Side-chain swaps in an antibody Fv designed against YafQ

A helix-borne leucine, with other nonpolar side chains beside it and lysines and an aspartate around its rim, marks the site studied here on the mRNA interferase YafQ from Myroides. All structures are modelled, and each effect comes from comparing predicted interfaces rather than from measurement.

Target sequence: MYQLQLTSQFKKDFKKIKNNKKRLKKVLDLIDLLIEGGVGNVPIEMRPHKLIGNWNGRLECHLESDYLIIWFEEKNPNIIRLEHVGSHSELFEWFC

Starting Fv: VH: QVQLVQSGAEVKKPGASVKVSCKASGYILSNRSIHWVRQAPGQRLEWMGWIIPGDGETRYSQKFQDRVTITRDTSTTTAYMELSSLRSEDTAVYYCALDKNPVIPRGLKIWGQGTMVTVSS VL: DIVMTQSPDSLAVSLGERATINCKSSQSVLDSEFDTNALAWYQQKPGQPPNLLIYWGSIRASGVPDRFSGSGSGTDFTLTISSLQAEDVAVYYCHQYHSSGYTFGGGTKVEIK

Predicted starting complex, target first:
Amino acid sequence: MYQLQLTSQFKKDFKKIKNNKKRLKKVLDLIDLLIEGGVGNVPIEMRPHKLIGNWNGRLECHLESDYLIIWFEEKNPNIIRLEHVGSHSELFEWFC
Amino acid sequence: QVQLVQSGAEVKKPGASVKVSCKASGYILSNRSIHWVRQAPGQRLEWMGWIIPGDGETRYSQKFQDRVTITRDTSTTTAYMELSSLRSEDTAVYYCALDKNPVIPRGLKIWGQGTMVTVSS
Amino acid sequence: DIVMTQSPDSLAVSLGERATINCKSSQSVLDSEFDTNALAWYQQKPGQPPNLLIYWGSIRASGVPDRFSGSGSGTDFTLTISSLQAEDVAVYYCHQYHSSGYTFGGGTKVEIK
Repeated sequence: MYQLQLTSQFKKDFKKIKNNKKRLKKVLDLIDLLIEGGVGNVPIEMRPHKLIGNWNGRLECHLESDYLIIWFEEKNPNIIRLEHVGSHSELFEWFC
Repeated sequence: QVQLVQSGAEVKKPGASVKVSCKASGYILSNRSIHWVRQAPGQRLEWMGWIIPGDGETRYSQKFQDRVTITRDTSTTTAYMELSSLRSEDTAVYYCALDKNPVIPRGLKIWGQGTMVTVSS
Repeated sequence: DIVMTQSPDSLAVSLGERATINCKSSQSVLDSEFDTNALAWYQQKPGQPPNLLIYWGSIRASGVPDRFSGSGSGTDFTLTISSLQAEDVAVYYCHQYHSSGYTFGGGTKVEIK
């Protein structure tokens, strides 16, 4: 079990989902999987993996072909920190 | 998986107190509130209060605040609801329940099996 | 406390017909942090604890049939059963979890006509 934390940026990204109920449910269902067991609970088809470079130490998976969630995992205590959710193009804009 | 297991049925006389237990299986997140909800036969659901196990913070319904005390034992992952000065209208099923995710609330997903409390002379 | 008012108290609907249940809150249940309505709907059958159907006013919980839908915002909410089945005979409750003092509606008993 992981404790969940949300960054301010994640909350902004999350609000952009608005009335897209299918996408909203995908995000919420993934968060539940992460709380239960972290990246190890993410289905292989969602392509969970570690990021490099400016994102080093963070994890990513695909909720849709061009819709991603980015988080950080800590141990002792076990924490999932959700940092971003969005399309690939939205992701680049967040850091520009 | 979190499960809530409640103590067994109780029969009490008017004026007595009852203390119902609710044991959570697995790890408890310290900020996950545990709620108590009752239902008299053929009546509506009534929210009684909640407790946050981490710090013991409670909130009580105005209807019950003078007679209800909600406590917890962090070592056994158990919450308790005590209702004092029992009357016949306190005859009800008492439930404990919790939200699946305390940071992104989605309502009460996980419910205990219920504890029947009967108050009769 | 936020008062939750359901209507009607009871409803008789023919099999396959639409059932509509209303819930009104005394205050807005919009959570500004997530921009979502902190409003749930439950189904309760005799001898069972309540079963969560809808959260955030409109999102179906896992395993809930597509015939159940929730709508509304702010203070006015609706649960719709688009085609009533025999197994849908139950009491339905709305519930707000916006404030720290959670409250339930009075319930709506749904029966087959």

Numbering is sequential along each chain. Initially, heavy-chain CDR-H3 covers target Leu4, Leu6 and Leu28 and forms salt bridges with Asp32, while CDR-H1 reaches Met1. Light-chain residues meet target Phe14, Leu24, Leu28 and the lysine rim. Each variant is built on, and compared with, the best design so far, called the incumbent.

1. Heavy-chain I104V shortens a CDR-H3 residue packed against target Leu6 and Leu28, while light-chain S32W replaces a CDR-L1 serine that makes a backbone hydrogen bond with target Lys15. The variant is a poorer predicted binder, with no reliable pose. Looser packing or tryptophan's bulk could be responsible.

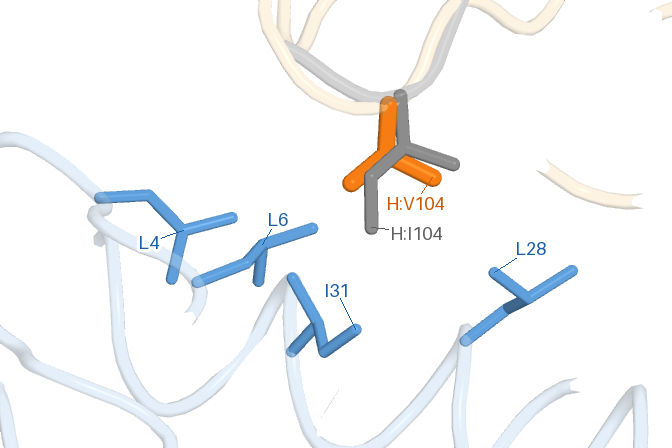
Heavy-chain I104V, old side chain gray and new orange, with target Leu4, Leu6, Leu28 and Ile31 in blue. These views use one predicted model apiece and draw its polar contacts as dashes; the text follows the consensus of the predictions, so the two can differ.

2. Heavy-chain I104V again trims the contact with target Leu6 and Leu28, now with light-chain S32R beside target Lys15. The pair is expected to hurt, and the placement is uncertain. The shared valine is suspect, although arginine may also be repelled by the lysines.

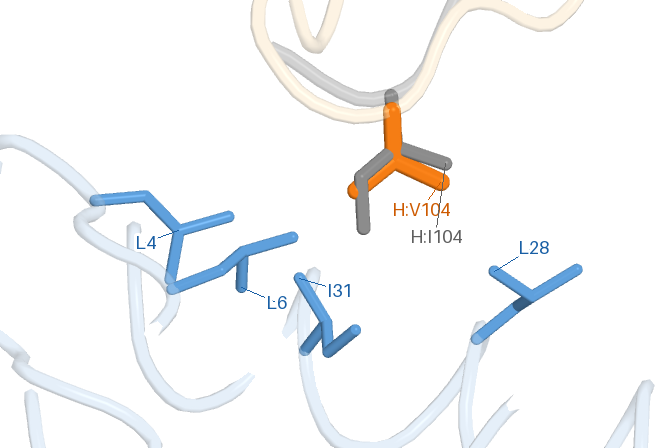
Heavy-chain I104V with target Leu4, Leu6, Leu28 and Ile31.

3. Heavy-chain L29M alters a CDR-H1 contact with target Met1, and heavy-chain I104R introduces charge against target Leu6 and Leu28. The result is a predicted loss, without a dependable structure. Burying a charge among leucines is plausibly costly, but neither swap is isolated.

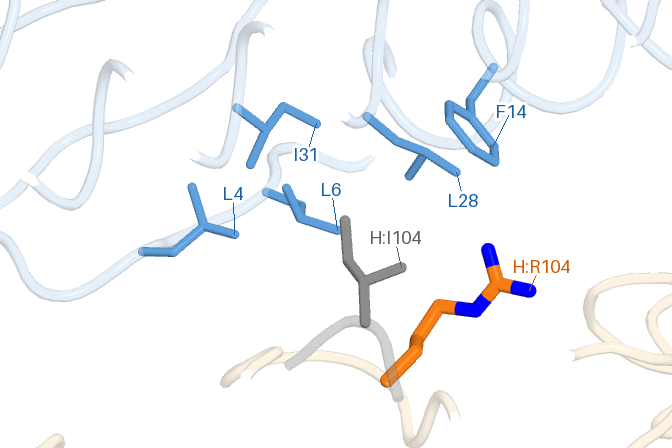
Heavy-chain I104R, laid onto the earlier pose, with target Leu4, Leu6, Phe14, Leu28 and Ile31.

4. Heavy-chain I28D changes a CDR-H1 isoleucine that has no steady target contact. The swap is computed to be favorable, and this variant becomes the incumbent. The aspartate only grazes target Met1, and heavy-chain Lys100 stops packing against target Asp32, so contacts do not explain the gain. A polar group may simply suit this peripheral position.

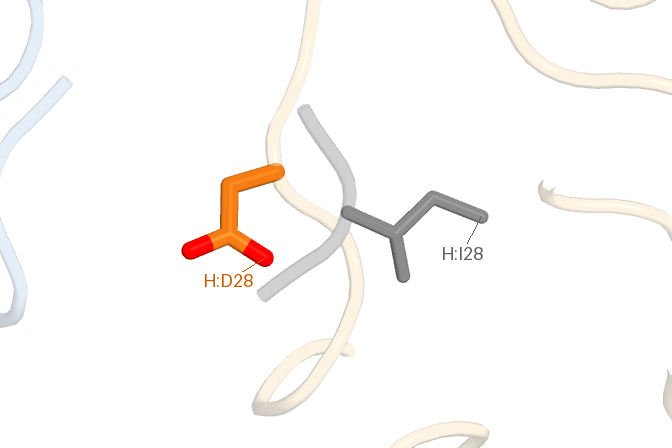
Heavy-chain I28D, with no target residue close enough to draw.

5. Heavy-chain V103F enlarges a CDR-H3 residue resting on target Leu4 and Leu6, and light-chain F34Y adds a hydroxyl to a CDR-L1 ring against target Leu6 and Phe14. Together they are expected to reduce affinity. No clear binding mode emerges, perhaps because both add bulk around Leu6.

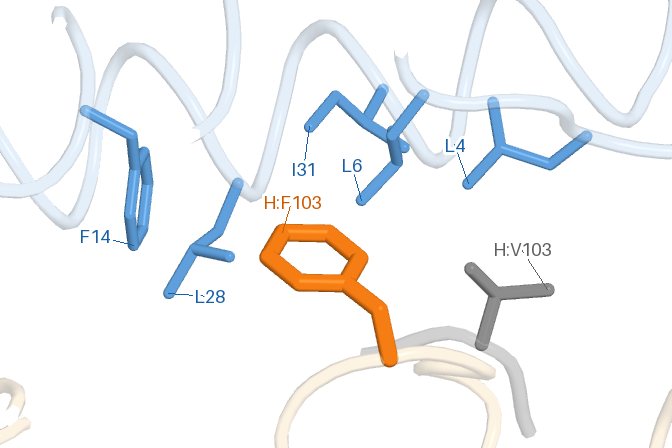
Heavy-chain V103F with target Leu4, Leu6, Phe14, Leu28 and Ile31.

6. Light-chain Y55R replaces a framework tyrosine lying against target Leu28. A large predicted loss follows, and the complex cannot be placed reliably. Arginine probably covers the leucine poorly, and it brings positive charge near target Lys25.

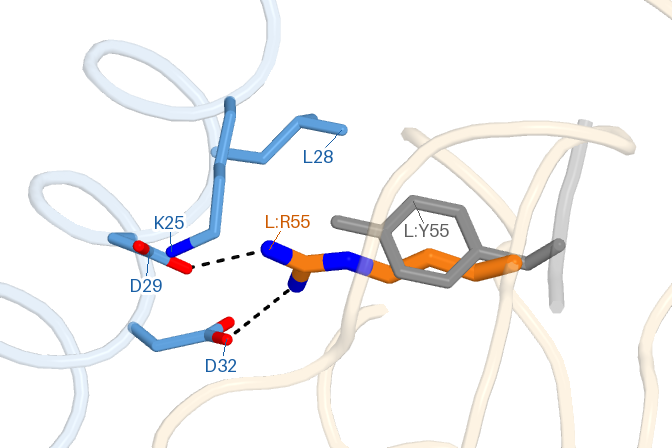
Light-chain Y55R with target Lys25, Leu28, Asp29 and Asp32.

7. Light-chain Y55F removes only the hydroxyl from the same ring on target Leu28. Predicted binding is essentially unchanged, and tyrosine stays. Phenylalanine keeps the Leu28 contact, suggesting that the ring matters and the hydroxyl is dispensable.

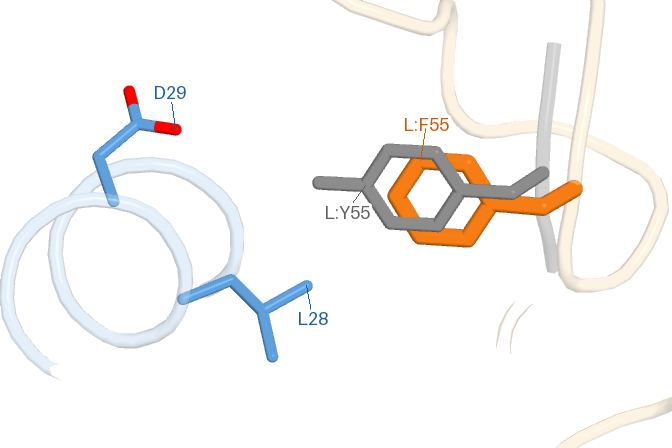
Light-chain Y55F with target Leu28 and Asp29.

8. Heavy-chain I104Y enlarges a residue that touches target Leu4 and Leu6 in the incumbent, and light-chain S62R replaces a CDR-L2 serine brushing target Lys25 and Asp29. The combination is computed to be unfavorable. Tyrosine packs against target Leu6 and Phe14, while arginine meets Asp29 and forms a salt bridge with Glu36. However, CDR-L1 loses its bonds to target Lys11 and Lys15 and its packing on Leu6, which may outweigh the additions.

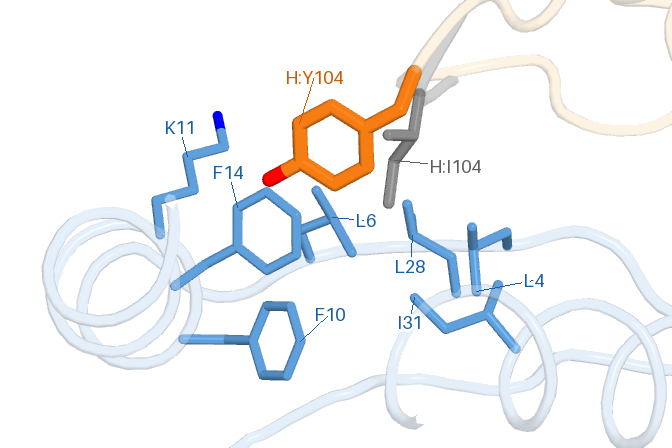
Heavy-chain I104Y with target Leu4, Leu6, Phe10, Lys11, Phe14, Leu28 and Ile31.

9. Light-chain F34M and Y55K remove two rings, the first from target Leu6 and Phe14, the second from target Leu28. This is a much poorer predicted binder, lacking a trustworthy pose. It echoes Y55R, consistent with a cation being unwelcome there, although methionine may contribute.

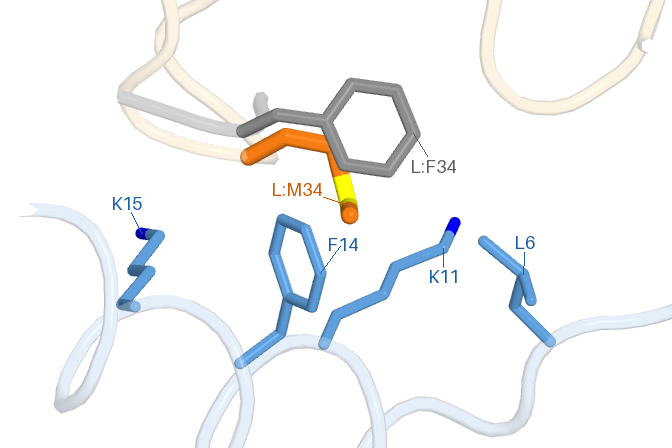
Light-chain F34M with target Leu6, Lys11, Phe14 and Lys15.

10. Heavy-chain N101V replaces a CDR-H3 asparagine lightly touching target Leu4, Ile31, Asp32 and Ile35. Heavy-chain R106V removes an arginine that lies on target Leu28 and pairs with Asp32. The swaps are expected to hurt greatly, and the docking is unresolved. Valine can supply neither arginine's reach nor its charge, a likely cause, though N101V may share the blame.

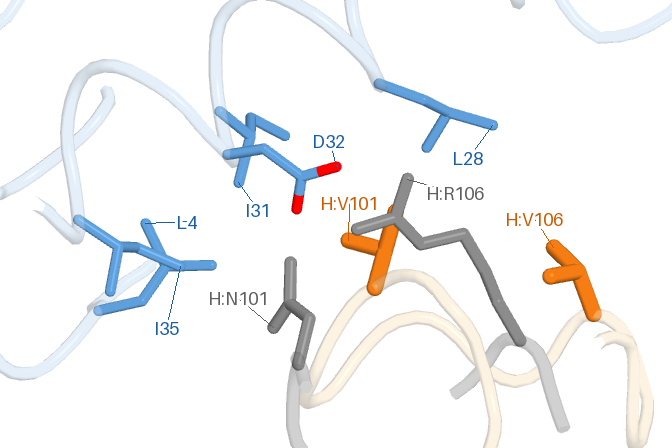
Heavy-chain N101V and R106V with target Leu4, Leu28, Ile31, Asp32 and Ile35.

11. Light-chain S32N and S62T alter two serines, one bonded to target Lys15 and the other skimming target Lys25 and Asp29. The prediction hardly moves, so neither is kept. Asparagine preserves the backbone hydrogen bond and threonine bonds to Lys25, suggesting that small polar residues are interchangeable here.

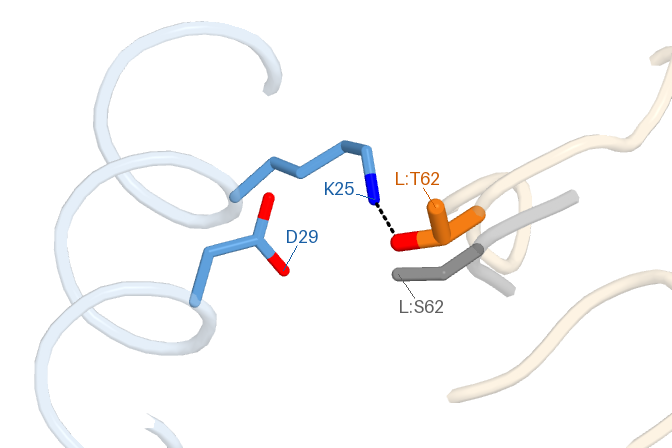
Light-chain S62T with target Lys25 and Asp29.

12. Light-chain E33D shortens a CDR-L1 glutamate paired with target Lys11, and light-chain S58D acidifies a CDR-L2 position against target Lys21. The variant shows a predicted loss. Light-chain Asp58 gains a salt bridge with Lys21, but the pose shifts and light-chain Asp33 trades Lys11 for a backbone hydrogen bond with target Lys15. CDR-H3 loses some packing on target Leu4 and Leu6, which the new charge pair apparently cannot repay.

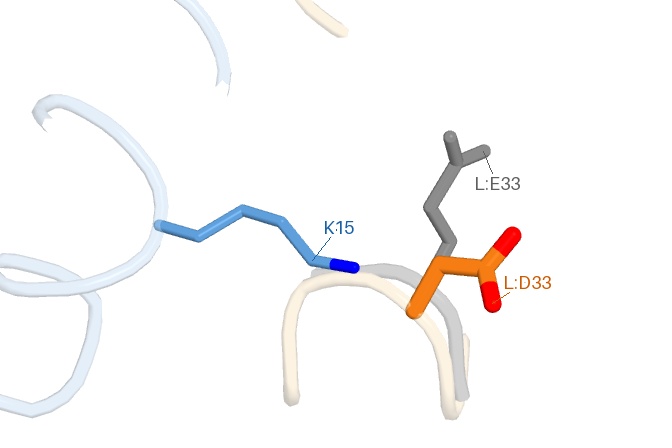
Light-chain E33D with target Lys15, the old binder laid onto the new pose.

13. Heavy-chain N31V changes a CDR-H1 asparagine in marginal contact with target Gln3, and light-chain F34L replaces the ring on target Leu6 and Phe14. The pair is expected to enhance affinity and is carried forward. Valine packs against Gln3, leucine retains Phe14, and light-chain Asp35 settles against target Lys15. Either firmer edge packing or an easier fit beside Phe14 could account for the gain.

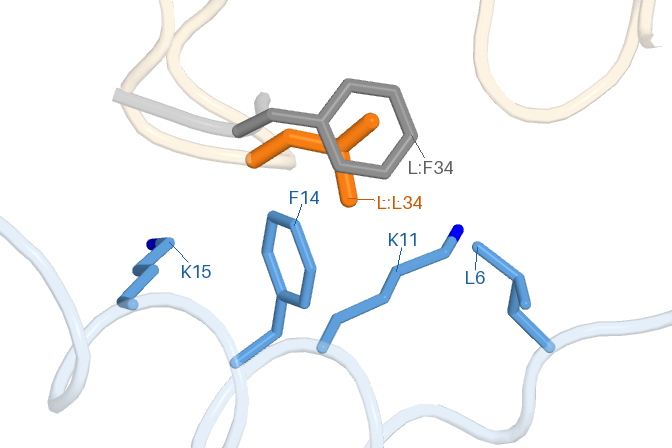
Light-chain F34L with target Leu6, Lys11, Phe14 and Lys15.

14. Light-chain E33Q and D35Q neutralize two CDR-L1 acids, the first paired with target Lys11, the second lying on target Lys15 and paired with Lys18. They are computed to be unfavorable. The glutamines keep a hydrogen bond to Lys11 and packing on Lys15, but both salt bridges disappear, implying that this rim prefers negative charge.

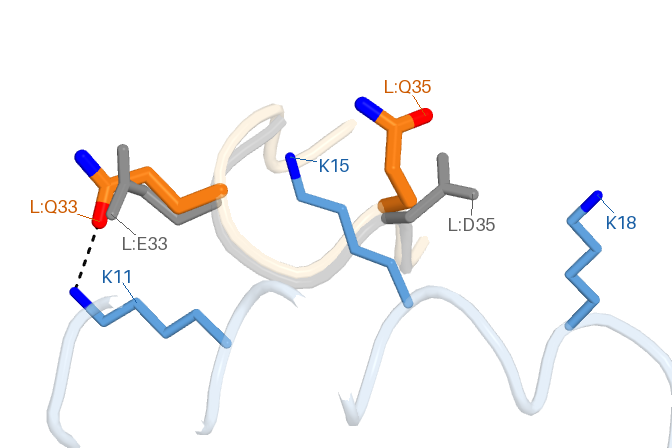
Light-chain E33Q and D35Q with target Lys11, Lys15 and Lys18.

15. Heavy-chain G54L adds a side chain at a CDR-H2 position without steady target contact, and light-chain I59L reshapes a CDR-L2 residue against target Lys21. The variant is a better predicted binder and becomes the incumbent. The heavy-chain leucine reaches target Gln3, and the light-chain leucine spans target Lys21 and Leu24. Heavy-chain Lys100 pairs with target Asp32 and heavy-chain Asn101 packs against target Leu4, although heavy-chain Ile104 leaves target Leu4 and Leu6, and light-chain Trp56 leaves Leu24. Broader coverage plausibly helps, but neither swap can be credited alone.

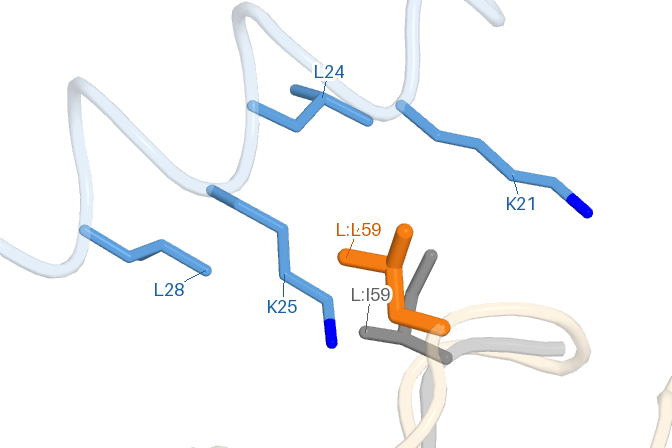
Light-chain I59L with target Lys21, Leu24, Lys25 and Leu28.

16. Light-chain V29L alters a CDR-L1 residue with no steady target contact, while light-chain E33D shortens the partner of target Lys11. The computed effect is neutral, and the incumbent stands. Leucine stays clear of the target and aspartate keeps the salt bridge, so the chemistry presented changes little.

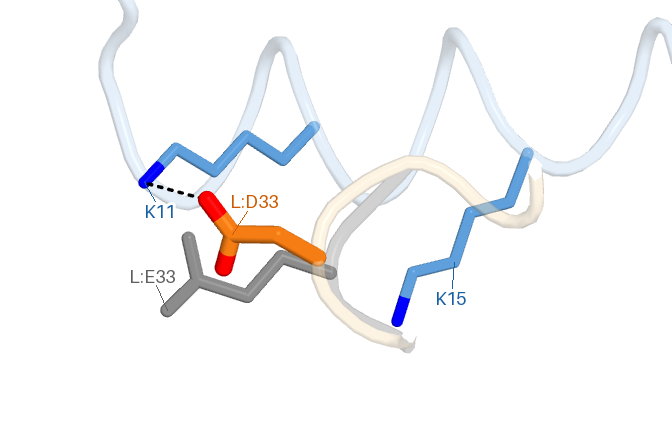
Light-chain E33D with target Lys11 and Lys15.

17. Light-chain E33D now stands alone, replacing the glutamate paired with target Lys11. It makes no appreciable predicted difference and is not adopted. The salt bridge persists, and heavy-chain Ile104 regains target Leu4 and Leu6 without evident benefit. In this background, charge seems to matter more than length.

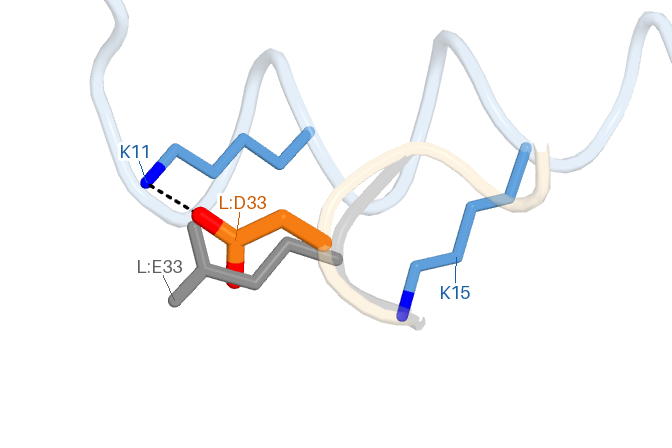
Light-chain E33D with target Lys11 and Lys15.

18. Light-chain S58D replaces a serine now only just touching target Lys21. Expected affinity stays level, and serine remains. Aspartate packs against Lys21 and makes a backbone hydrogen bond with it, but no salt bridge. Each swap of variant 12 is thus tolerated singly here, so that earlier loss may reflect their combination or the different background.

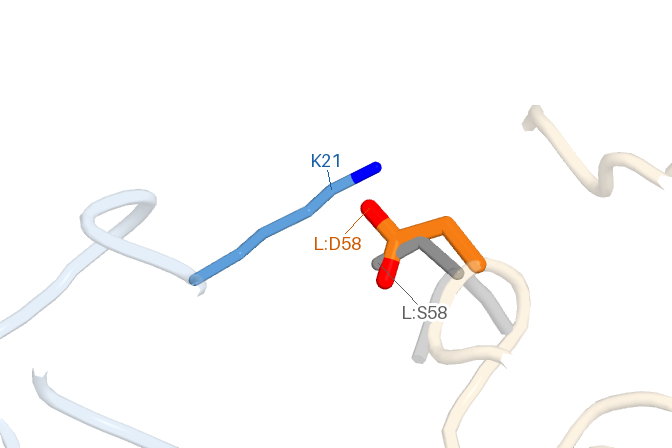
Light-chain S58D with target Lys21.

The best design is variant 15, carrying heavy-chain I28D, N31V and G54L with light-chain F34L and I59L. It is a far better predicted binder than the start, and its interface is modelled with confidence.

Final Fv: VH: QVQLVQSGAEVKKPGASVKVSCKASGYDLSVRSIHWVRQAPGQRLEWMGWIIPLDGETRYSQKFQDRVTITRDTSTTTAYMELSSLRSEDTAVYYCALDKNPVIPRGLKIWGQGTMVTVSS VL: DIVMTQSPDSLAVSLGERATINCKSSQSVLDSELDTNALAWYQQKPGQPPNLLIYWGSLRASGVPDRFSGSGSGTDFTLTISSLQAEDVAVYYCHQYHSSGYTFGGGTKVEIK

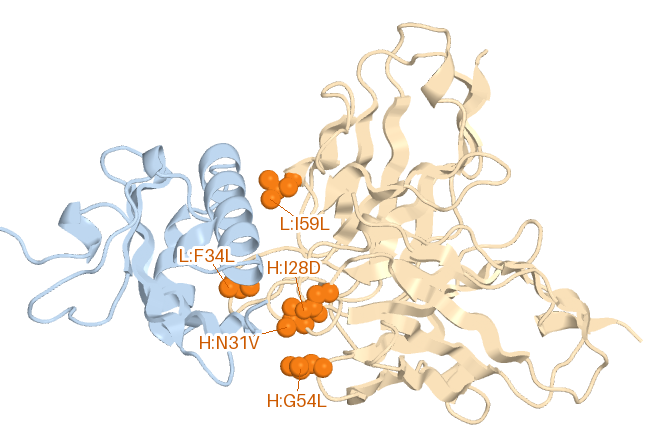
The final complex, target pale blue and binder pale orange, with side chains that differ from the start as orange spheres.

The predictions favor nonpolar cover for target Leu4, Leu6, Phe14 and Leu28. Heavy-chain Val103 and Ile104 and light-chain Leu34 and Trp56 supply it, together with an aromatic ring at light-chain position 55, either tyrosine or phenylalanine. At the edges, the favored design has aliphatic residues at heavy-chain positions 31 and 54 against target Gln3 and at light-chain position 59 against target Leu24, plus aspartate at heavy-chain position 28 near target Met1.

Around this core, the predictions favor complementary charge: heavy-chain Lys100 and Arg106 for target Asp32, heavy-chain Arg32 for target Glu36, and acids at light-chain positions 33 and 35 for the lysine rim. Small polar residues suffice at light-chain positions 32 and 62. The predictions argue against a cation at light-chain position 55, against neutralizing both CDR-L1 acids, and against gaining a salt bridge at the expense of established contacts. Variants replacing heavy-chain Val103, Ile104 or Arg106 all fare worse in the modelling, though always alongside a second swap.